Designing a nanobody against a Sel1 repeat protein

The surface this nanobody covers is a mostly helical face of a Sel1 repeat family protein from Caballeronia sordidicola, where hydrophobic side chains lie among acidic and basic ones. The target sequence may be just one domain of that protein. All structures and effects on binding described here come from computation, with no experiment behind them.

Target sequence: MQIGIDKHPALRVTYALSLFAGTGGDSDSELANRILIDVLKDENAQDKLKGLSAAALGDSARLGRGEALDVELAKARYEMAFGFGHREAAQTLALYWENRWGCTASGDSVPNRAIAQKWYKRCGENNQKILQTASPIAS

Starting nanobody: DVQLQESGGGLVQAGGSLRLSCAASGSIPSFQTNGWWRQAPGKEREFVARINRYGDTDLADSVKGRFTISIDSAENTLALQMNRLKPEDTAVYYCFAILYGRYWGQGTQVTVSS

Structure prediction before any mutation:
């Protein structure tokens, strides 16, 4: 445990993200995930940092990065990120429920367009733009 | 640490109904997502239903139209209403909750006789 990093949530998040980018593989990713969970539990961490942490943990569950692949955990972590103000998570969830990311989803990951539409609506209610890429201009 | 307790399992004839409940012990934090999985003998664990804190629900195709998932806000409990039960629904049913990680209940047996 590095002294100083434990007392600075922004440094902890930066360090955890660097572990995902490094060459240490699963053990570094496991450590990164633990650090990010600790940031979520830290009452002194700003919501912005908690939102980033939850979104990165969502990626870890979705990809099986440093933990087992878990579709339901991924969705919940993106929802948590949205709750902390990470508005991109709403767009991520809408796409996830509409198109089902990757071939590694659990056996129950069937697209649900009704849920996707709810997340697109929530994106708009927070003054976030609806995905332009799903409906290219004109043709 | 979150502990979950299922109740309401048992033996029922095909076509019957059961209602499962799940409560967390001790102080209950707000759960981001709650749901049910099941495991029949010799099979892998299978998703049944989930509900998030926004009220969005998702059910496995095999139980759509027969099962309903809900949260009782006053009791802070998760429920699974199971109607028109089939022998294929025989399994141990586990509730789960998601906060930062996933927590499992200990399971309750549901047996549907033909």
């Amino acid at each position: 445990m590095q002294i100083g990093i434990d007392k600075h949530p922004a440094l902890r998040v930066t360090y955890a993200l660097s572990l995902f980018a490094g060459t240490g593989g699963d053990s570094d990713s496991e450590l990164a995930n633990r650090i990010l969970i600790d940031v979520l539990k830290d009452e002194n961490a700003q919501d912005k940092l908690k939102g980033l942490s939850a979104a990165a943990l969502g990626d870890s569950a979705r990809l099986g990065r440093g933990e087992a692949l878990d579709v339901e955990l991924a969705k919940a972590r993106y929802e948590m990120a949205f709750g902390f103000g990470h508005r991109e998570a709403a767009q991520t969830l809408a796409l996830y429920w509409e198109n089902r990311w990757g071939c590694t989803a659990s056996g129950d990951s069937v697209p649900n367009r009704a849920i996707a539409q709810k997340w697109y609506k929530r994106c708009g209610e927070n003054n976030q733009k609806i995905l332009q890429t799903a409906s290219p201009i004109a043709s | 640490d979150v502990q979950l307790q299922e109740s309401g399992g048992g033996l029922v004839q095909a076509g019957g109904s059961l209602r499962l409940s799940c409560a967390a012990s001790g102080s209950i934090p707000s759960f981001q997502t709650n749901g049910w999985w099941r495991q029949a003998p010799g099979k892998e664990r299978e998703f049944v239903a989930r509900i998030n804190r926004y009220g969005d629900t998702d059910l496995a195709d095999s139980v759509k139209g027969r099962f309903t998932i809900s949260i009782d806000s006053a009791e802070n409990t998760l429920a699974l209403q199971m109607n028109r039960l089939k022998p294929e629904d025989t399994a141990v049913y586990y509730c789960f909750a998601i906060l930062y990680g996933r927590y499992w209940g200990q399971g309750t047996q549901v047996t549907v006789s033909s």

Residues are numbered sequentially along each chain, not by an antibody scheme. At the start, the binder's CDR1 lies against target A76, E79 and M80. CDR2 reaches from target E72 and W97 across to F82 and the helix bearing K118, W119 and R122, while CDR3 covers target L40, K41 and the stretch from D70 to R77. Every mutation is in the binder, and each mutant is built from and compared with the incumbent, the best design so far.

1. What does Y100Q in CDR3 do to the interface? Result: The mutant is a poorer predicted binder, and the starting design stays. Y100 rests against target L40 and K41 and makes a backbone hydrogen bond to target R77. With glutamine, the nanobody cannot be placed reliably, so there are no new contacts to read. A flexible amide is plausibly a poor substitute for a broad ring lying on leucine and the hydrocarbon stem of lysine.

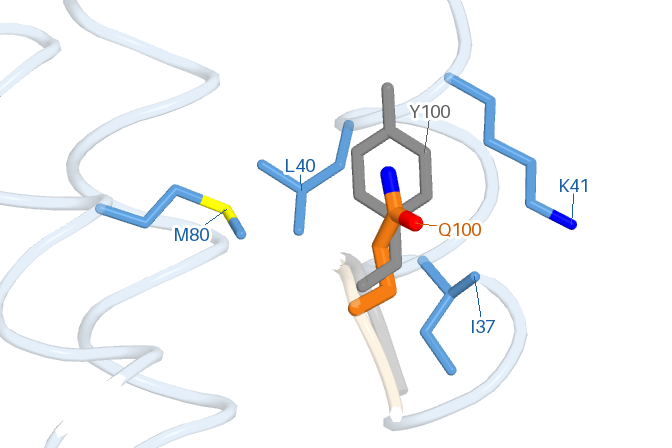
Y100Q beside target I37, L40, K41 and M80, with the old side chain gray, the new one orange and target residues blue. Only one of the repeated predictions is pictured each time, with dashes for its possible hydrogen bonds; the text counts only contacts that most of the models share.

2. How does N52Y in CDR2 fare together with Y100I? Result: The modelled interaction gets weaker, and neither mutation is kept. Binder N52 lies against target E79 and hydrogen bonds to it, a role that a bulky tyrosine may not fit. Isoleucine keeps position 100 hydrophobic but trades a flat ring for a shorter, branched shape. The mutant's placement is uncertain, and either change could be responsible.

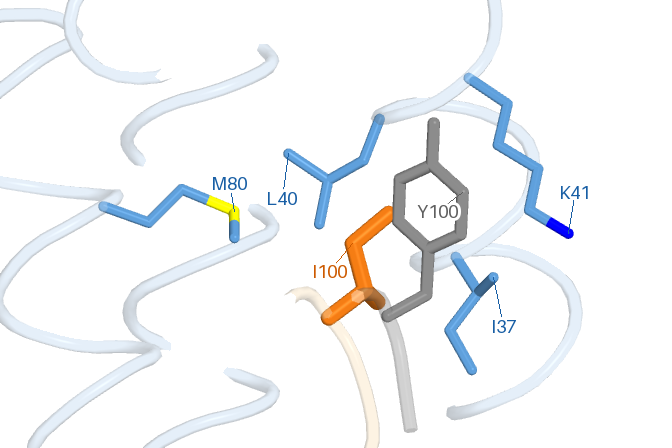
Y100I with target I37, L40, K41 and M80.

3. What happens with R50I in CDR2 and I98S in CDR3? Result: The pair is computed to be unfavorable and is dropped. R50 forms a salt bridge with target E72 and also leans on W97, while I98 nestles against target E72, L73 and A76. No trustworthy arrangement of the complex emerges for the mutant. It gives up a complementary charge and a hydrophobic side chain around the same glutamate, and their separate costs are unknown.

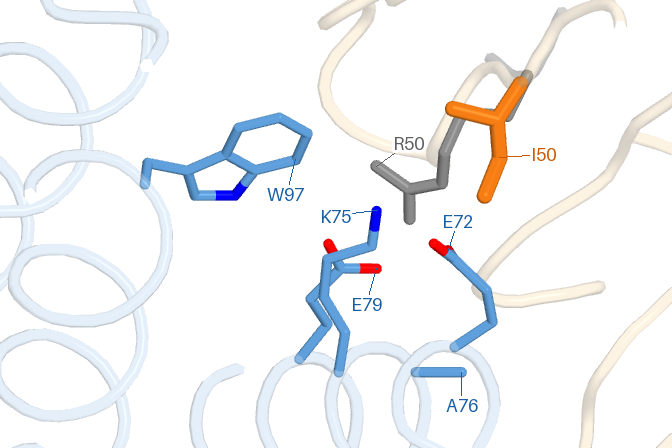
R50I with target E72, K75, A76, E79 and W97.

4. Does T57Y in CDR2 make a difference? Result: Predicted binding is essentially unchanged, so the incumbent remains. Threonine only grazes target N112 and I115, and tyrosine does the same. A larger side chain seems to offer little where it finds no more of the target to cover.

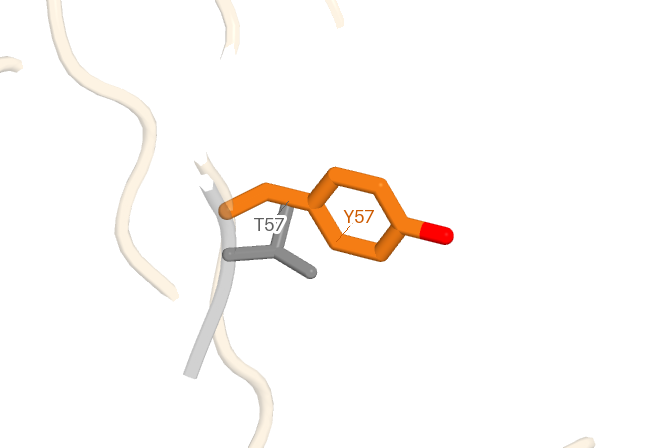
T57Y, with no target residue near enough to be drawn.

5. And what about Y100A? Result: This mutant is a poorer predicted binder and is set aside. Alanine removes the ring that lies on target L40 and K41, and the docking becomes uncertain. The backbone could in principle still bond to target R77, which suggests that the side chain itself matters. Glutamine and alanine have each fallen short alone, consistent with a need for a large aromatic surface here.

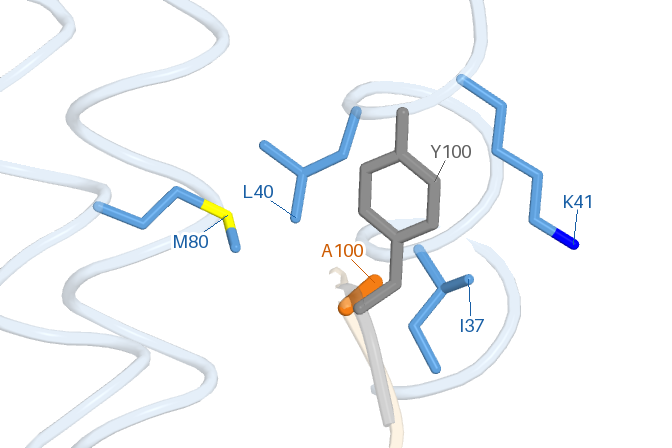
Y100A with target I37, L40, K41 and M80.

6. What follows from Y54F and D58N, both in CDR2? Result: The modelled interaction gets stronger, and this mutant becomes the incumbent. Y54 sits against target F82, W119 and R122. Without the hydroxyl, F54 keeps F82 and W119, leaves R122 and picks up E79 and G83, so a purely hydrocarbon ring may settle better among these aromatic neighbors. N58 retains the aspartate's contacts with target W97 and I115, while shedding its charge and its hydrogen bond to target N112. Binder Y100 also gains contact with target I37. Neither mutation is tested alone, so the credit belongs to the pair.

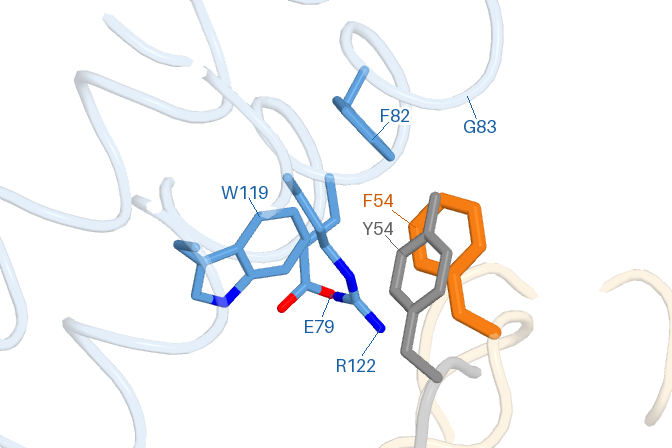
Y54F with target E79, F82, G83, W119 and R122.

7. How does the interface respond to D56F in CDR2? Result: The mutation is computed to be unfavorable and is not adopted. D56 makes salt bridges with target K118 and R122. Phenylalanine lies against both, and against W119, but cannot balance their positive charge. Elsewhere, binder R50 comes close to the like-charged target K75, and Y100 loses target I37. The added packing apparently does not repay these losses.

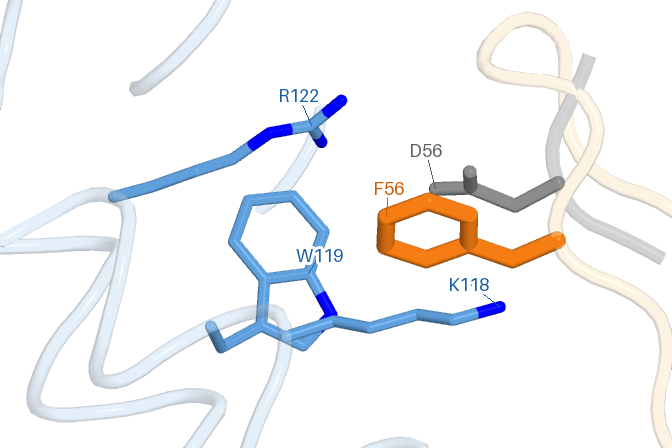
D56F with target K118, W119 and R122.

8. What does G101Y bring to CDR3? Result: The mutant is a better predicted binder and takes over as the incumbent. Glycine merely brushes target L73, whereas tyrosine reaches target I37, which the neighboring Y100 also touches. The likely benefit is more hydrophobic surface covered, at a position that had no side chain to offer.

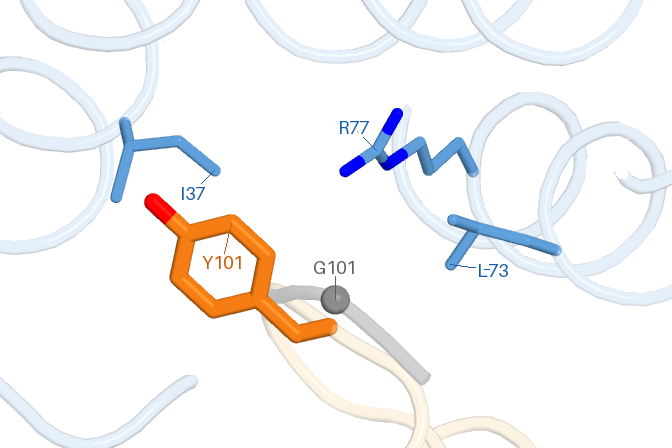
G101Y with target I37, L73 and R77.

9. What is the effect of D56T? Result: The modelled interaction weakens, and aspartate stays. In the incumbent, D56 pairs with target R122, but threonine holds no lasting contact with the target. The nanobody shifts, and its F54 loses target E79 and F82. The salt bridge may therefore help position the nearby ring as well as supply attraction.

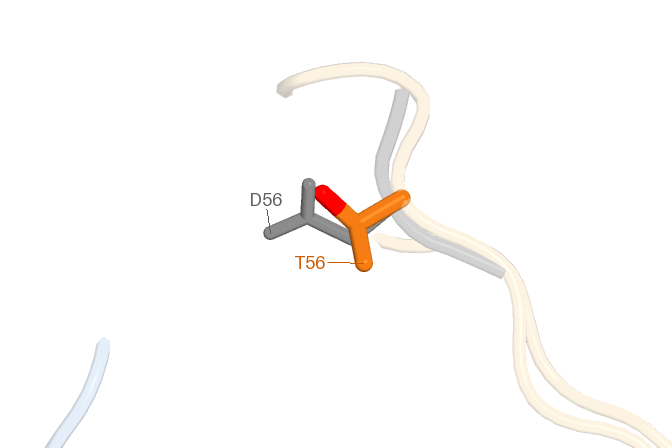
D56T, with the old binder laid onto the new pose and no target residue close enough to draw.

10. How does the smaller serine of D56S compare? Result: It gives a poorer predicted binder than the incumbent and is discarded. Serine loses the bridge to target R122 and finds no stable partner. The binder again moves, this time taking both N52 and F54 away from target E79. An aromatic residue and two small polar ones have all done worse than aspartate, which points to their shared lack of negative charge.

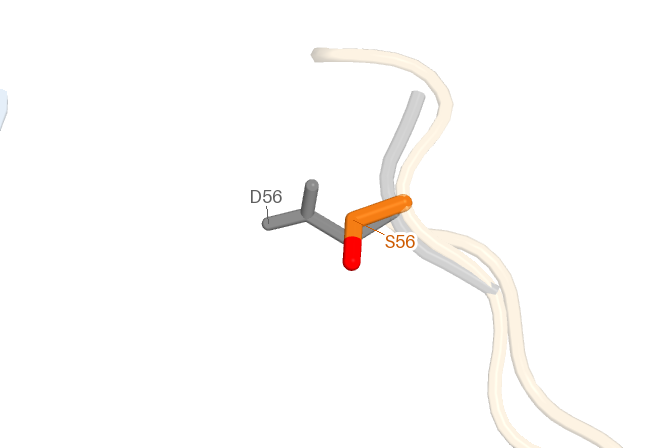
D56S, with the old binder superimposed on the new pose and no target residue within drawing range.

11. Does P29L in CDR1 change anything? Result: The computed effect is about neutral, and proline is retained. Neither side chain engages the target consistently. The binder's framework residue W37 gains contact with target S106 and G107, but this brings no clear predicted advantage.

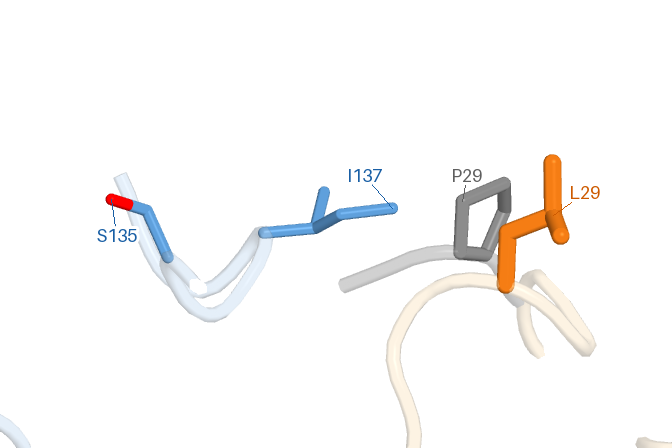
P29L with target S135 and I137.

12. What happens when Y101D puts a charge in CDR3? Result: The change is computed to be unfavorable, so tyrosine remains. Aspartate forms a salt bridge with target R77, but it also approaches the negative target E67 and gives up the ring's contact with I37. Binder Y100 loses I37 too, while gaining target M80, and binder R102 no longer rests on target E72. The new bridge probably cannot offset the repulsion and lost hydrophobic cover.

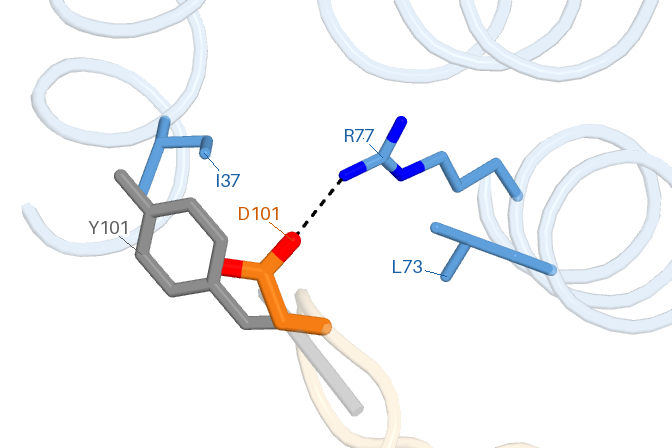
Y101D with target I37, L73 and R77.

13. How does R102K, which preserves a charge in CDR3, turn out? Result: The modelled interaction strengthens, making this mutant the incumbent. Arginine bridges to target D70 and lies against E72, while lysine keeps only the bridge. That packing on E72 thus seems dispensable, but the contacts do not explain why lysine does better.

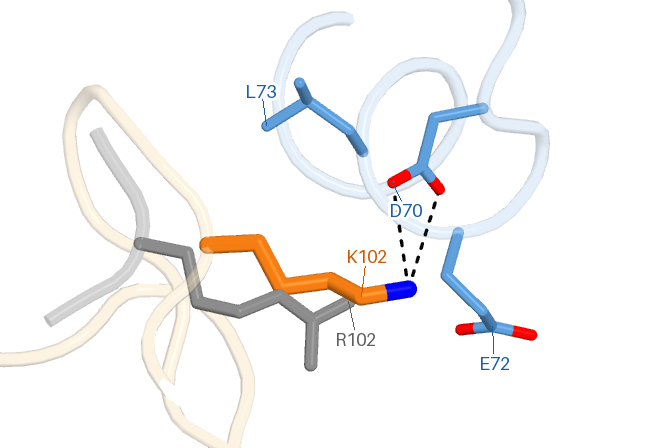
R102K with target D70, E72 and L73.

14. What does T33A do in CDR1? Result: The mutant is a better predicted binder, and alanine is carried forward. T33 hydrogen bonds to target E79, whereas alanine only skims A76 and E79. Elsewhere, binder R53 gains contact with target I137. The smaller side chain may let the loops settle more comfortably, though this is an inference. A hydrogen bond in a model is not necessarily worth preserving.

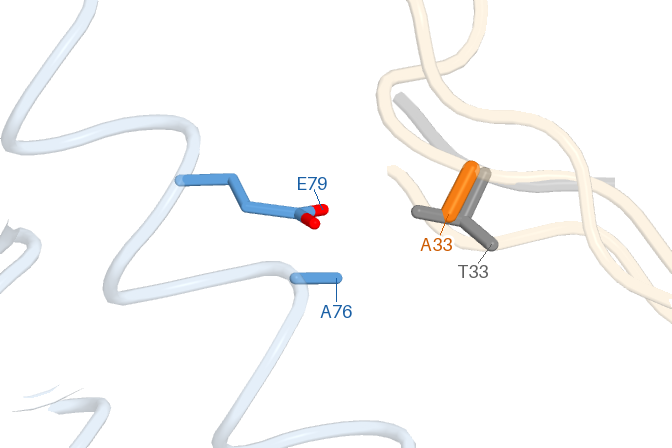
T33A with target A76 and E79.

15. What comes of combining R50G and R53Q in CDR2? Result: The modelled interaction gets much weaker, and the incumbent stands. By now R50 bridges to both target E72 and E79, despite the nearby positive K75, and glycine offers no sustained contact in its place. R53 lies on target S135 and I137 and hydrogen bonds to the S135 backbone, while glutamine bonds to the backbone of target E79 instead. The nanobody is displaced, and its Q32 loses target A76 and E79. Losing the bridges is a plausible cause, but the two mutations cannot be judged separately.

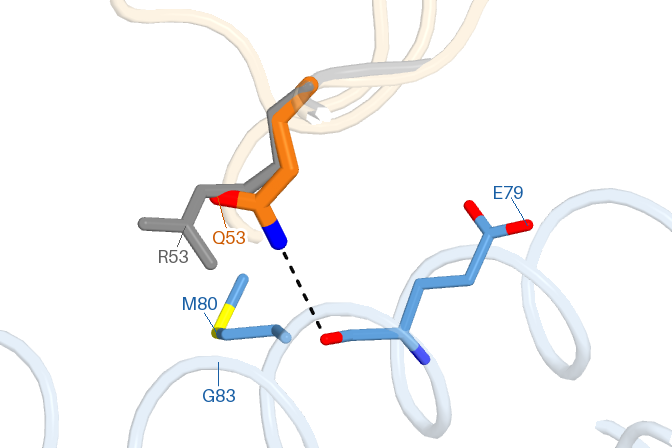
R53Q with target E79, M80 and G83, the old binder laid onto the new pose.

The best design overall is mutant 14, carrying T33A, Y54F, D58N, G101Y and R102K. It is a far better predicted binder than the starting nanobody, although its modelled interface is only moderately certain.

Final nanobody: DVQLQESGGGLVQAGGSLRLSCAASGSIPSFQANGWWRQAPGKEREFVARINRFGDTNLADSVKGRFTISIDSAENTLALQMNRLKPEDTAVYYCFAILYYKYWGQGTQVTVSS

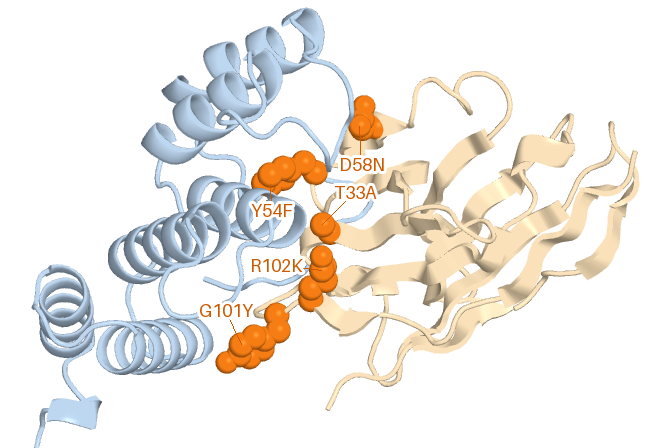
The whole final complex, with the target pale blue, the binder pale orange and side chains that differ from the start as orange spheres.

For this target, the predictions favor aromatic rings on its hydrophobic patches. Binder Y100 covers target I37, L40 and K41, Y101 adds to the cover on I37, and F54 sits against F82, G83, W119 and L131. The support for F54 is shared with N58, which ends up on target W97 and hydrogen bonded to D108.

They also favor matched charges: aspartate at binder position 56 for target K118 and R122, lysine at 102 for target D70, and probably arginine at 50 for target E72 and E79. Binder R50, N52, R53 and I98 look worth keeping, though each is only changed as part of a pair. Q32 lies on target A76, E79 and M80, and beside it alanine is preferred to threonine at 33.

The predictions argue against shrinking Y100, neutralizing D56 or putting a negative charge at 101 near target E67. Extra bulk at binder positions 29 and 57, which have little contact with the target, brings no clear computed gain.